Biochemist: The target is a dioxygenase from Neisseriaceae, possibly just one domain of it. Its site is mostly helical, with a short loop, and the binder is an antibody Fv.

Target sequence: MQHITELIRSETPAAVRETLEFMLYECSLDQAPDAADVGQWRGILTQRGGKFLPLAQICSDWLAEEGA

Starting Fv: VH: QVQLVESGGGVVRPGRSLRLSCAASGFTFSSYDMNWVRQAPGKGLEWVAYINNGGSQKYYRDSVKGRFTISRDDSKNTLYLQMNSLRTEDTAVYYCAREDLEERGGVLQTVGMPVWGLGTTVTVSS VL: DIVMTQSPLSLSVTPGEPASISCRSSQSSVFSDGSRYLDWYLQKPGHSPQLLIYLLSSRASGVPDRFSGSGSGTEYTLKISRVEAEDVGVYYCMQIDVDSNTFGQGTKLEIK

This is the structural model for those sequences.
């Protein structure tokens, strides 16, 4: 998960979106992130700002469903 | 009073360059993302370019990539659009627009563009 | 790239009657929530555009509550519950993507 977190920190908005869609909705359960990982990604994307803010919202929406 | 004032428009021949300026006042310019939006005579709105606060993120509509450059000078409260290799289809009124953020549920979200200038006219004709 | 298609392109409305304007995206939403990053703008004759609705359904400051936005997936609607003379102009939807923004072609609203 640390490798994915570094990609979230450094990739373009398009690459980050693709990474989030795969990790949150497509990868196998043994590779899936937990709420702590996704919360960290949300924080990173919020700090990056600009076009990363809608991507932070993807994380927020996933976390809201996870906590339901 | 929050205000955006565009300048630098004019009449030029195809292949020439122009630089548009957008002077901001009444708010902390450096804290806001900014956009250029254009409107050809009798046509609809067309997004041209975006720059985030700080200037590290810049994005363009495909038809202007490689020809136009958005930039900002936060010390002068000014947004710029450098337009090179101008074409007749670039003829338009060019608006600058401030993009706002809103905190919602602990997350910052874009509010779109609530603040617009009056526009500056660019005419590209042979 | 995304194409935003508005319908109708023009409408005439009797004052006091409702109006509805549709906007369709050529692709499903770039974001998993489907429809959250859609704005509506009004350009009155001779004026700069003004924001009406952001985040699909949130009214901008000073916008009357007779304006409402809705939608999901690729289909979006702006409704005006009772059209007034001051509502004349051209309405645009705009979808926010990860590295671009796209306006619809506009819908002209006139009073009968």
């Amino acid at each position: 998960m640390q490798h994915i977190t570094e990609l979230i920190r450094s990739e373009t908005p398009a690459a980050v979106r693709e990474t989030l869609e795969f990790m949150l909705y497509e990868c196998s359960l043994d590779q899936a992130p937990d709420a702590a990982d996704v919360g960290q990604w949300r924080g990173i994307l919020t700090q990056r700002g600009g076009k990363f803010l809608p991507l932070a919202q993807i994380c927020s929406d996933w976390l809201a469903e996870e906590g339901a | 009073q929050v205000q955006l004032v565009e300048s630098g428009g004019g009449v030029v021949r195809p292949g020439r360059s122009l630089r548009l300026s957008c002077a901001a006042s009444g708010f902390t310019f450096s804290s806001y993302d900014m956009n250029w939006v254009r409107q050809a005579p009798g046509k609809g709105l067309e997004w041209v370019a975006y720059i985030n606060n700080g200037g590290s993120q810049k994005y363009y509509r495909d038809s202007v990539k490689g020809r136009f450059t958005i930039s900002r000078d936060d010390s002068k409260n000014t947004l710029y659009l450098q337009m090179n290799s101008l074409r007749t289809e670039d003829t338009a009124v060019y608006y600058c627009a401030r993009e706002d953020l809103e905190e919602r549920g602990g997350v910052l979200q874009t509010v779109g563009m609530p603040v617009w200038g009056l526009g500056t006219t660019v005419t590209v004709s042979s | 790239d995304i194409v935003m298609t508005q319908s109708p392109l023009s409408l005439s409305v009797t004052p006091g009657e409702p109006a509805s304007i549709s906007c369709r995206s050529s692709q499903s939403s770039v974001f998993s929530d489907g429809s959250r990053y859609l704005d509506w703008y009004l350009q009155k004759p001779g004026h700069s555009p003004q924001l009406l609705i952001y985040l699909l359904s949130s009214r901008a400051s000073g916008v009357p509550d007779r304006f409402s936005g809705s939608g999901s997936g690729t289909e979006y609607t702006l409704k005006i519950s009772r059209v007034e003379a001051e509502d004349v102009g051209v309405y645009y939807c705009m979808q926010i993507d990860v590295d671009s923004n796209t306006f619809g072609q506009g819908t002209k609203l006139e009073i009968k």

Structural biologist: Nothing here is measured; structures and binding effects alike are computed predictions. Numbering is sequential along each chain, and binder residues carry VH or VL. The starting Fv, our initial parent sequence, has no reliable placement on the target.

Biochemist: Is predicted binding gained or reduced with VH T110I?

Structural biologist: Reduced. This CDR-H3 swap trades a hydroxyl for more hydrocarbon, but neither version docks convincingly, so contacts offer no explanation.

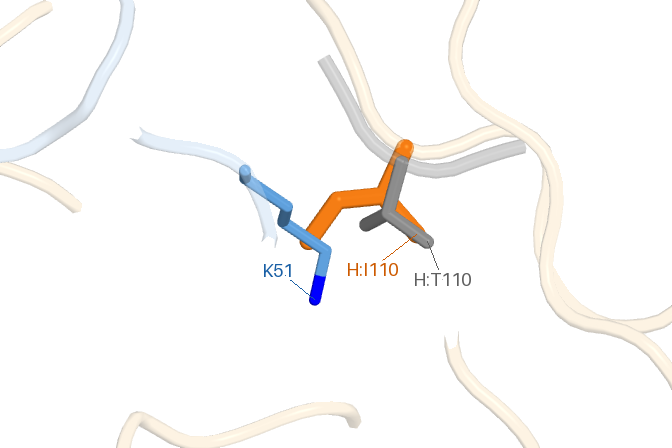
VH T110I is overlaid near target K51, with the old side chain gray, the new one orange and the target blue. Each close-up shows one of several predicted models, with close polar atoms joined by dashes; the description keeps to bonds found in a majority of the models.

Biochemist: Suppose VL G34L is present. Does the Fv become a poorer binder?

Structural biologist: No, a far better one in the prediction, and it becomes the parent sequence. A credible pose appears, with this CDR-L1 leucine grazing target R17 and P54. Such light contact hardly explains the gain; replacing flexible glycine may also steady the loop.

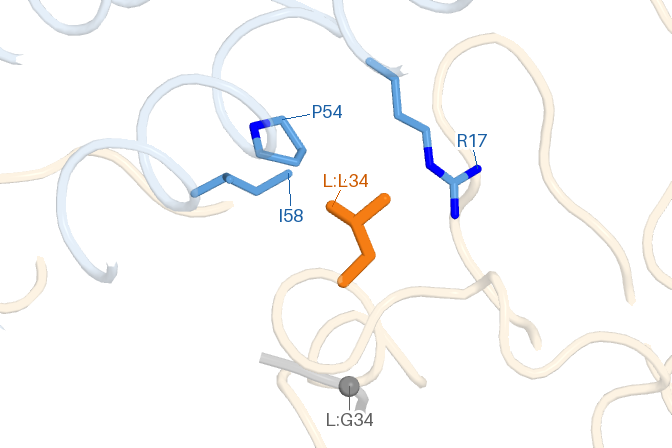
VL G34L is overlaid beside target R17, P54 and I58.

Biochemist: Describe the predicted consequence of VH L108W.

Structural biologist: Decline. Leucine and tryptophan both rest against target L53 from CDR-H3, so the larger ring finds no new partner and may be harder to accommodate.

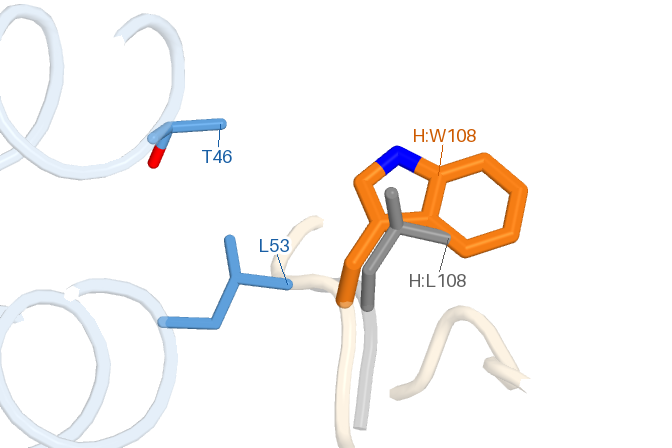
VH L108W is shown with target T46 and L53.

Biochemist: Would dropping VH Y50R mean missing a better binder?

Structural biologist: No, drop it; predicted binding falls sharply. The CDR-H2 tyrosine lies against target K51, and with arginine the Fv has no dependable pose. An aromatic face suits lysine's long side chain, whereas another positive charge probably repels it.

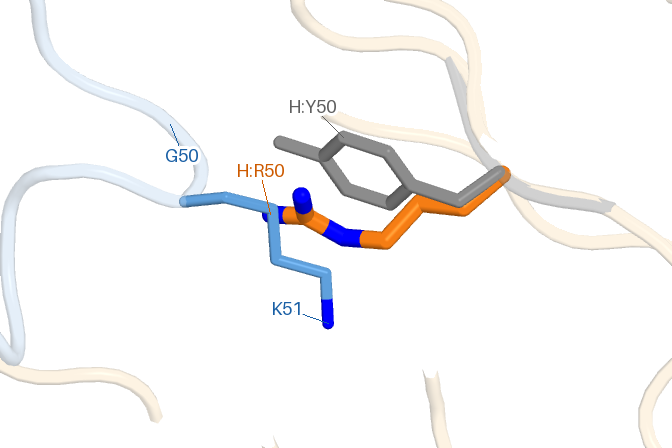
VH Y50R is laid onto the earlier pose beside target G50 and K51.

Biochemist: Choose one label for VL R36N/Y37F/D97W/V98I: beneficial, detrimental or neutral.

Structural biologist: Strongly detrimental, as modelled. In CDR-L1, VL R36N loses a salt bridge to target D61, while VL Y37F still meets P54. In CDR-L3, VL D97W exchanges a salt bridge to R17 for a backbone hydrogen bond to K51, and VL V98I keeps P13 and R17 but loses A14. New packing of VL V30 on E21 and VL F31 on I58 does not compensate. The lost bridges are plausible causes, though no swap is isolated.

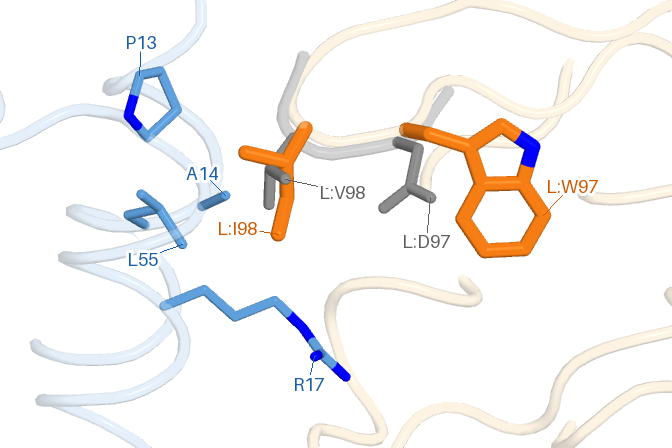
VL D97W/V98I is shown with target P13, A14, R17 and L55.

Biochemist: If VL F31H/D33Y/Y37L/V98F is the only difference from the parent sequence, does binding remain the same?

Structural biologist: No, it is predicted to decrease. VL F31H leaves target E21 for Y25 and I58, hydrogen bonding to Y25. VL D33Y removes a negative charge near D61 and meets P54 and Q57. The other swaps keep their partners, and VL D97 gains a backbone hydrogen bond to K51. These apparently helpful contacts leave the decline unexplained.

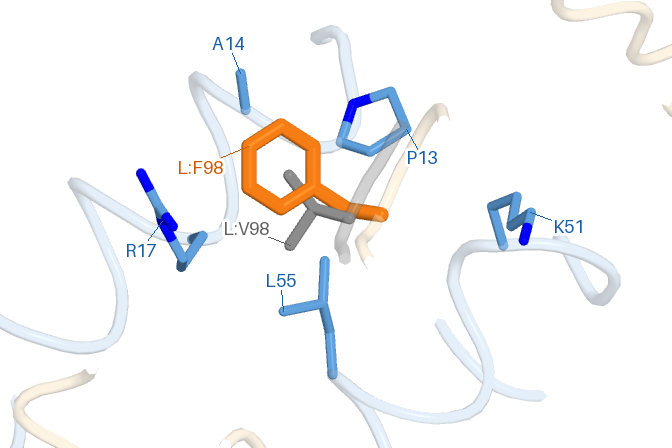
VL V98F is shown among target P13, A14, R17, K51 and L55.

Biochemist: Is binding gained or reduced with VL F31L/D33R/L34G/S35N?

Structural biologist: Neither; the prediction is about unchanged, and the parent sequence stays. VL F31L shifts from target E21 to I58. VL D33R replaces the acid near D61 with a base that bridges to E21 and leans on Y25. Neither VL G34 nor VL N35 makes lasting contact. The other swaps may offset the loss of the leucine.

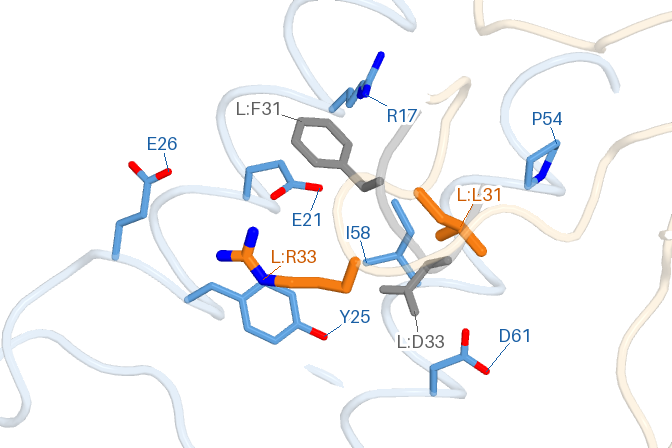
VL F31L/D33R is shown with target residues including E21, Y25, I58 and D61.

Biochemist: Suppose VL L34S is present alone. Is the Fv a poorer binder?

Structural biologist: Yes, a far poorer one by prediction. Serine loses the leucine's glancing contacts with target R17 and P54. With its neighbors unchanged, this position seems to need nonpolar bulk.

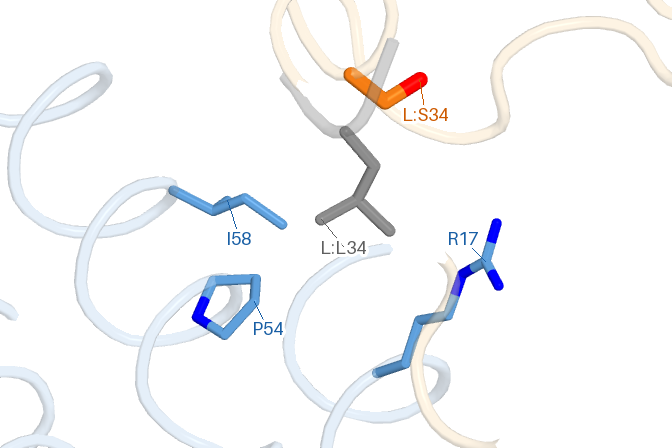
VL L34S is shown with target R17, P54 and I58.

Biochemist: What is the predicted consequence of VL S100E?

Structural biologist: None. The CDR-L3 serine only brushes target K51, and glutamate finds no steady partner, so there is apparently little to lose.

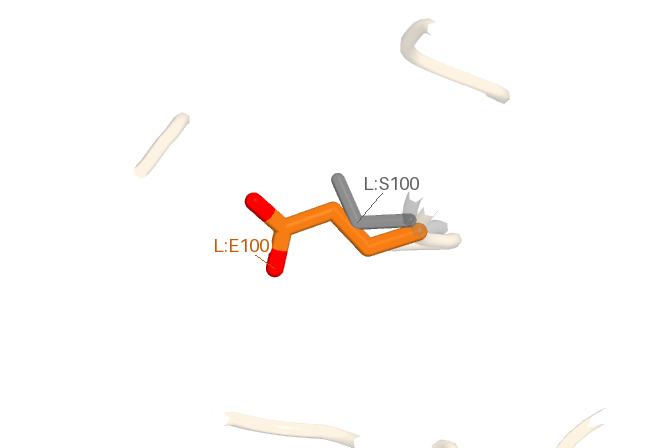
VL S100E is shown with no target residue near enough to draw.

Biochemist: Would dropping VH L101M with VL F31N/L34A/V98I mean missing a better binder?

Structural biologist: No; computed binding declines steeply, and the pose becomes uncertain. In the parent sequence, VH L101 in CDR-H3 meets target L53, VL F31 meets E21, VL L34 grazes R17 and P54, and VL V98 covers P13, A14 and R17. Shrinking VL L34 may hurt as serine does, but the swaps cannot be separated.

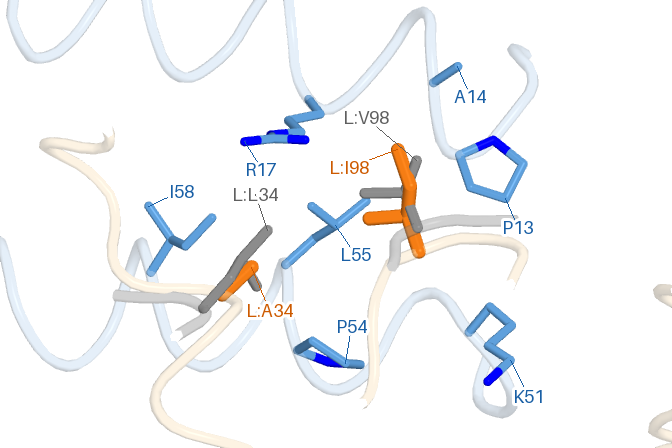
VL L34A/V98I is shown with target residues including P13, A14, R17 and P54.

Biochemist: Is VH L101Q beneficial, detrimental or neutral?

Structural biologist: Detrimental, in the model. Glutamine still reaches target L53, and VL D97 gains a backbone hydrogen bond to K51, but a polar amide is probably a poorer match than leucine for nonpolar L53.

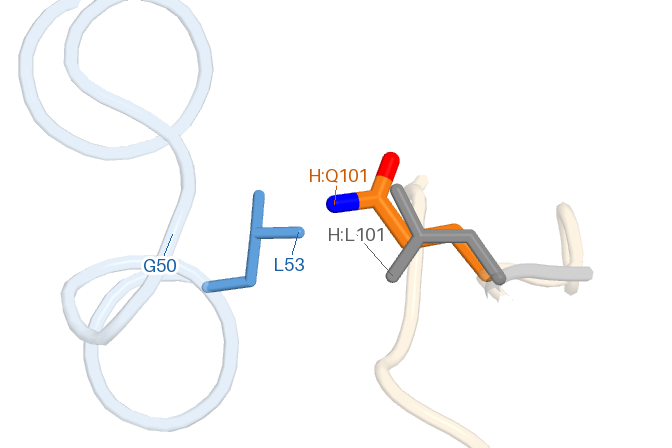
VH L101Q is shown with target G50 and L53.

Biochemist: If VH L108V and VL S29N/Y37F/V98Q are the only differences, does binding remain the same?

Structural biologist: No, it is expected to decrease greatly, with no trustworthy pose left. The swaps alter VH L108 on target L53, VL S29 at the edge of R17, VL Y37 on P54, and VL V98 on P13, A14 and R17. Poorer nonpolar packing is plausible, though no single swap can be blamed.

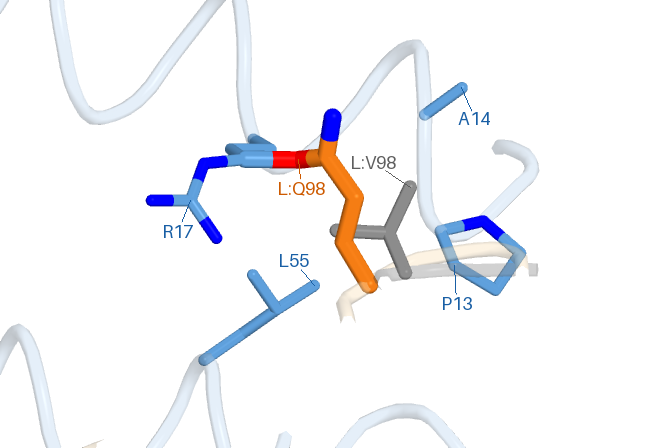
VL V98Q is shown with target P13, A14, R17 and L55.

Biochemist: Is binding gained or reduced with VH D33P?

Structural biologist: Neither; predicted binding is about level. The CDR-H1 aspartate only skims target G50, and proline makes no lasting contact. VL F31 picks up I58 and VL D97 a backbone hydrogen bond to K51, without net benefit, so the swap is not kept.

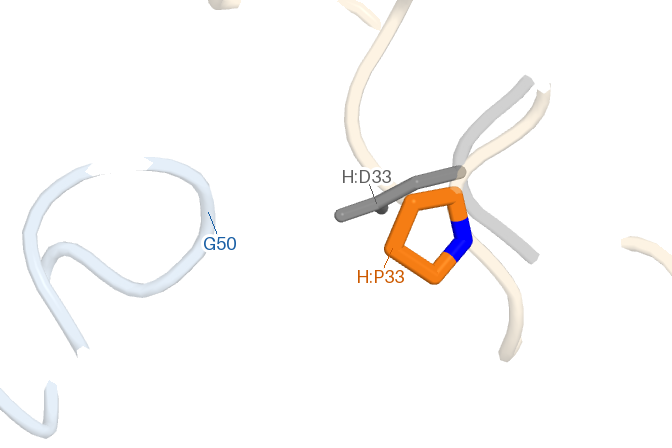
VH D33P is shown beside target G50.

Biochemist: Suppose VL V30R is present. Does the Fv become a poorer binder?

Structural biologist: No, a better one by prediction, and the swap joins the parent sequence. Valine has no steady partner, whereas this CDR-L1 arginine just reaches target E21 and E26. VL F31 also gains packing on L20 and I58. Attraction to the acids may help, as may the neighbor's closer fit.

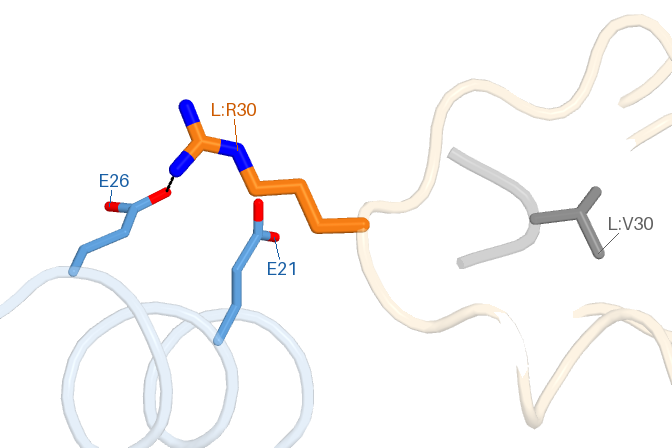
VL V30R is overlaid near target E21 and E26.

Biochemist: Give a verdict on the predicted consequence of VH V107I/Q109L with VL R30V/F31N.

Structural biologist: Decline. In CDR-H3, VH V107I still only brushes target Q57 and S60, while VH Q109L keeps its packing on Q57 but loses the hydrogen bond. VL R30V gives up E21 and E26. VL F31 covers R17, L20, E21, Y25 and I58, of which asparagine retains just Y25, although VL S32 now hydrogen bonds to R17 and E21 and meets I58. Undoing the helpful arginine probably contributes.

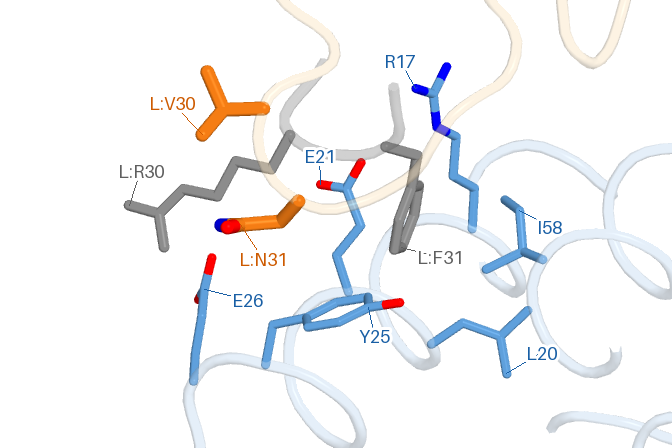
VL R30V/F31N is shown with target R17, L20, E21, Y25, E26 and I58.

Biochemist: Would dropping VH V107L with VL F31N/S32P/D33S mean missing a better binder?

Structural biologist: Yes; it is predicted to bind better, so keep it as the parent sequence. VH V107L goes from brushing target Q57 and S60 to nestling against R42, A56 and Q57. VL F31N gives up broad packing, but keeps I58 and hydrogen bonds to E21. VL D33S replaces likely repulsion from D61 with a hydrogen bond to it, and rests on Q57 and I58. VL S32P has no steady contact before or after, and VL D97 loses its salt bridge to R17. Longer reach and better charge matching could both help, but the credit belongs to the set.

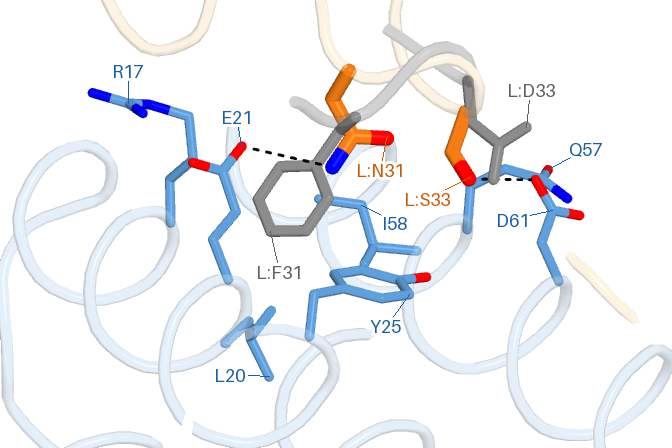
VL F31N/D33S is shown with target residues including E21, Q57, I58 and D61.

Biochemist: Choose a label for VH Q109T: beneficial, detrimental or neutral.

Structural biologist: Neutral, as modelled, so glutamine stays. The shorter threonine loses the hydrogen bond to target Q57 and merely grazes it, while VL D97 gains a backbone hydrogen bond to K51. The lost bond may be minor or compensated.

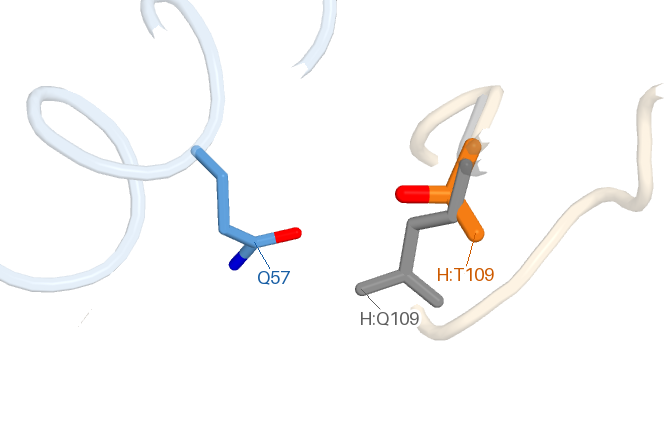
VH Q109T is shown beside target Q57.

Biochemist: If VH L107I/L108K/Q109Y and VL N31F are the only differences, does binding remain the same?

Structural biologist: No, predicted binding decreases. VH L107I loses target R42, A56 and Q57. VH L108K still meets L53 but brings a charge to it, and VH Q109Y keeps a hydrogen bond to Q57 while adding packing. VL N31F trades its hydrogen bond for packing across E21, Y25 and I58, and VL S33 loses its bond to D61. New salt bridges from VL R30 to E21 and E26 do not make up the difference. Poorer CDR-H3 packing is one possible cause.

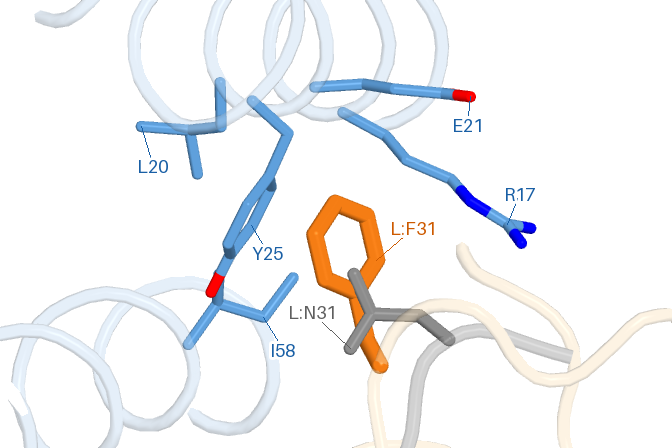
VL N31F is shown with target R17, L20, E21, Y25 and I58.

Biochemist: Which design comes out best overall?

Structural biologist: The one carrying VH V107L and VL V30R/F31N/S32P/D33S/G34L. It is predicted to bind far better than the start, with a confidently modelled interface.

Final Fv: VH: QVQLVESGGGVVRPGRSLRLSCAASGFTFSSYDMNWVRQAPGKGLEWVAYINNGGSQKYYRDSVKGRFTISRDDSKNTLYLQMNSLRTEDTAVYYCAREDLEERGGLLQTVGMPVWGLGTTVTVSS VL: DIVMTQSPLSLSVTPGEPASISCRSSQSSRNPSLSRYLDWYLQKPGHSPQLLIYLLSSRASGVPDRFSGSGSGTEYTLKISRVEAEDVGVYYCMQIDVDSNTFGQGTKLEIK

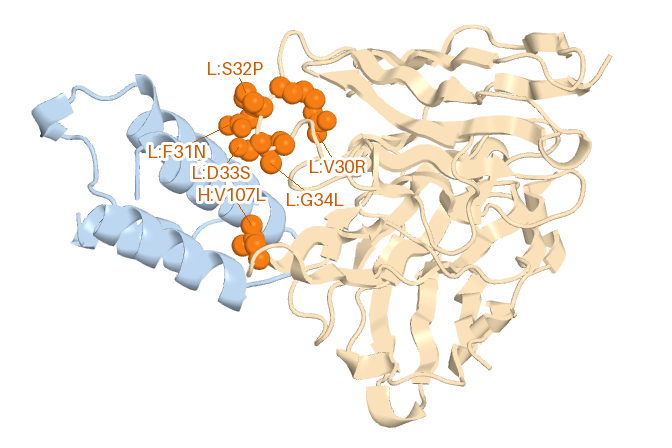
The final complex shows the target in pale blue, the binder in pale orange and side chains that differ from the start as orange spheres.

Biochemist: So what does this target want from a binder?

Structural biologist: The predictions favor well-fitted nonpolar side chains on its helices: VH L101 and VH L108 on target L53, VH L107 against R42, A56 and Q57, and VL V98 on P13, A14 and R17. VL L34, the clearest single gain, ends up against R17, P54 and I58, with VL Y37 also on P54.

Around the target's loop, they favor aromatics and amides. VH Y50 and VH Y59 lie against K51, VL N101 hydrogen bonds to it, and VH Q57 bonds to the backbone of target R48, G49 and K51.

Facing the target's acids, they favor hydrogen bond donors or positive charge in CDR-L1: VL N31 for E21, and VL S33 and VL R36 for D61. VL R30 helps when introduced, though it is not among the final design's main contacts.

They argue against arginine at VH 50, glutamine at VH 101, tryptophan at VH 108, and shrinking VL L34 without compensating swaps. Less certainly, they also disfavor an acid next to target D61.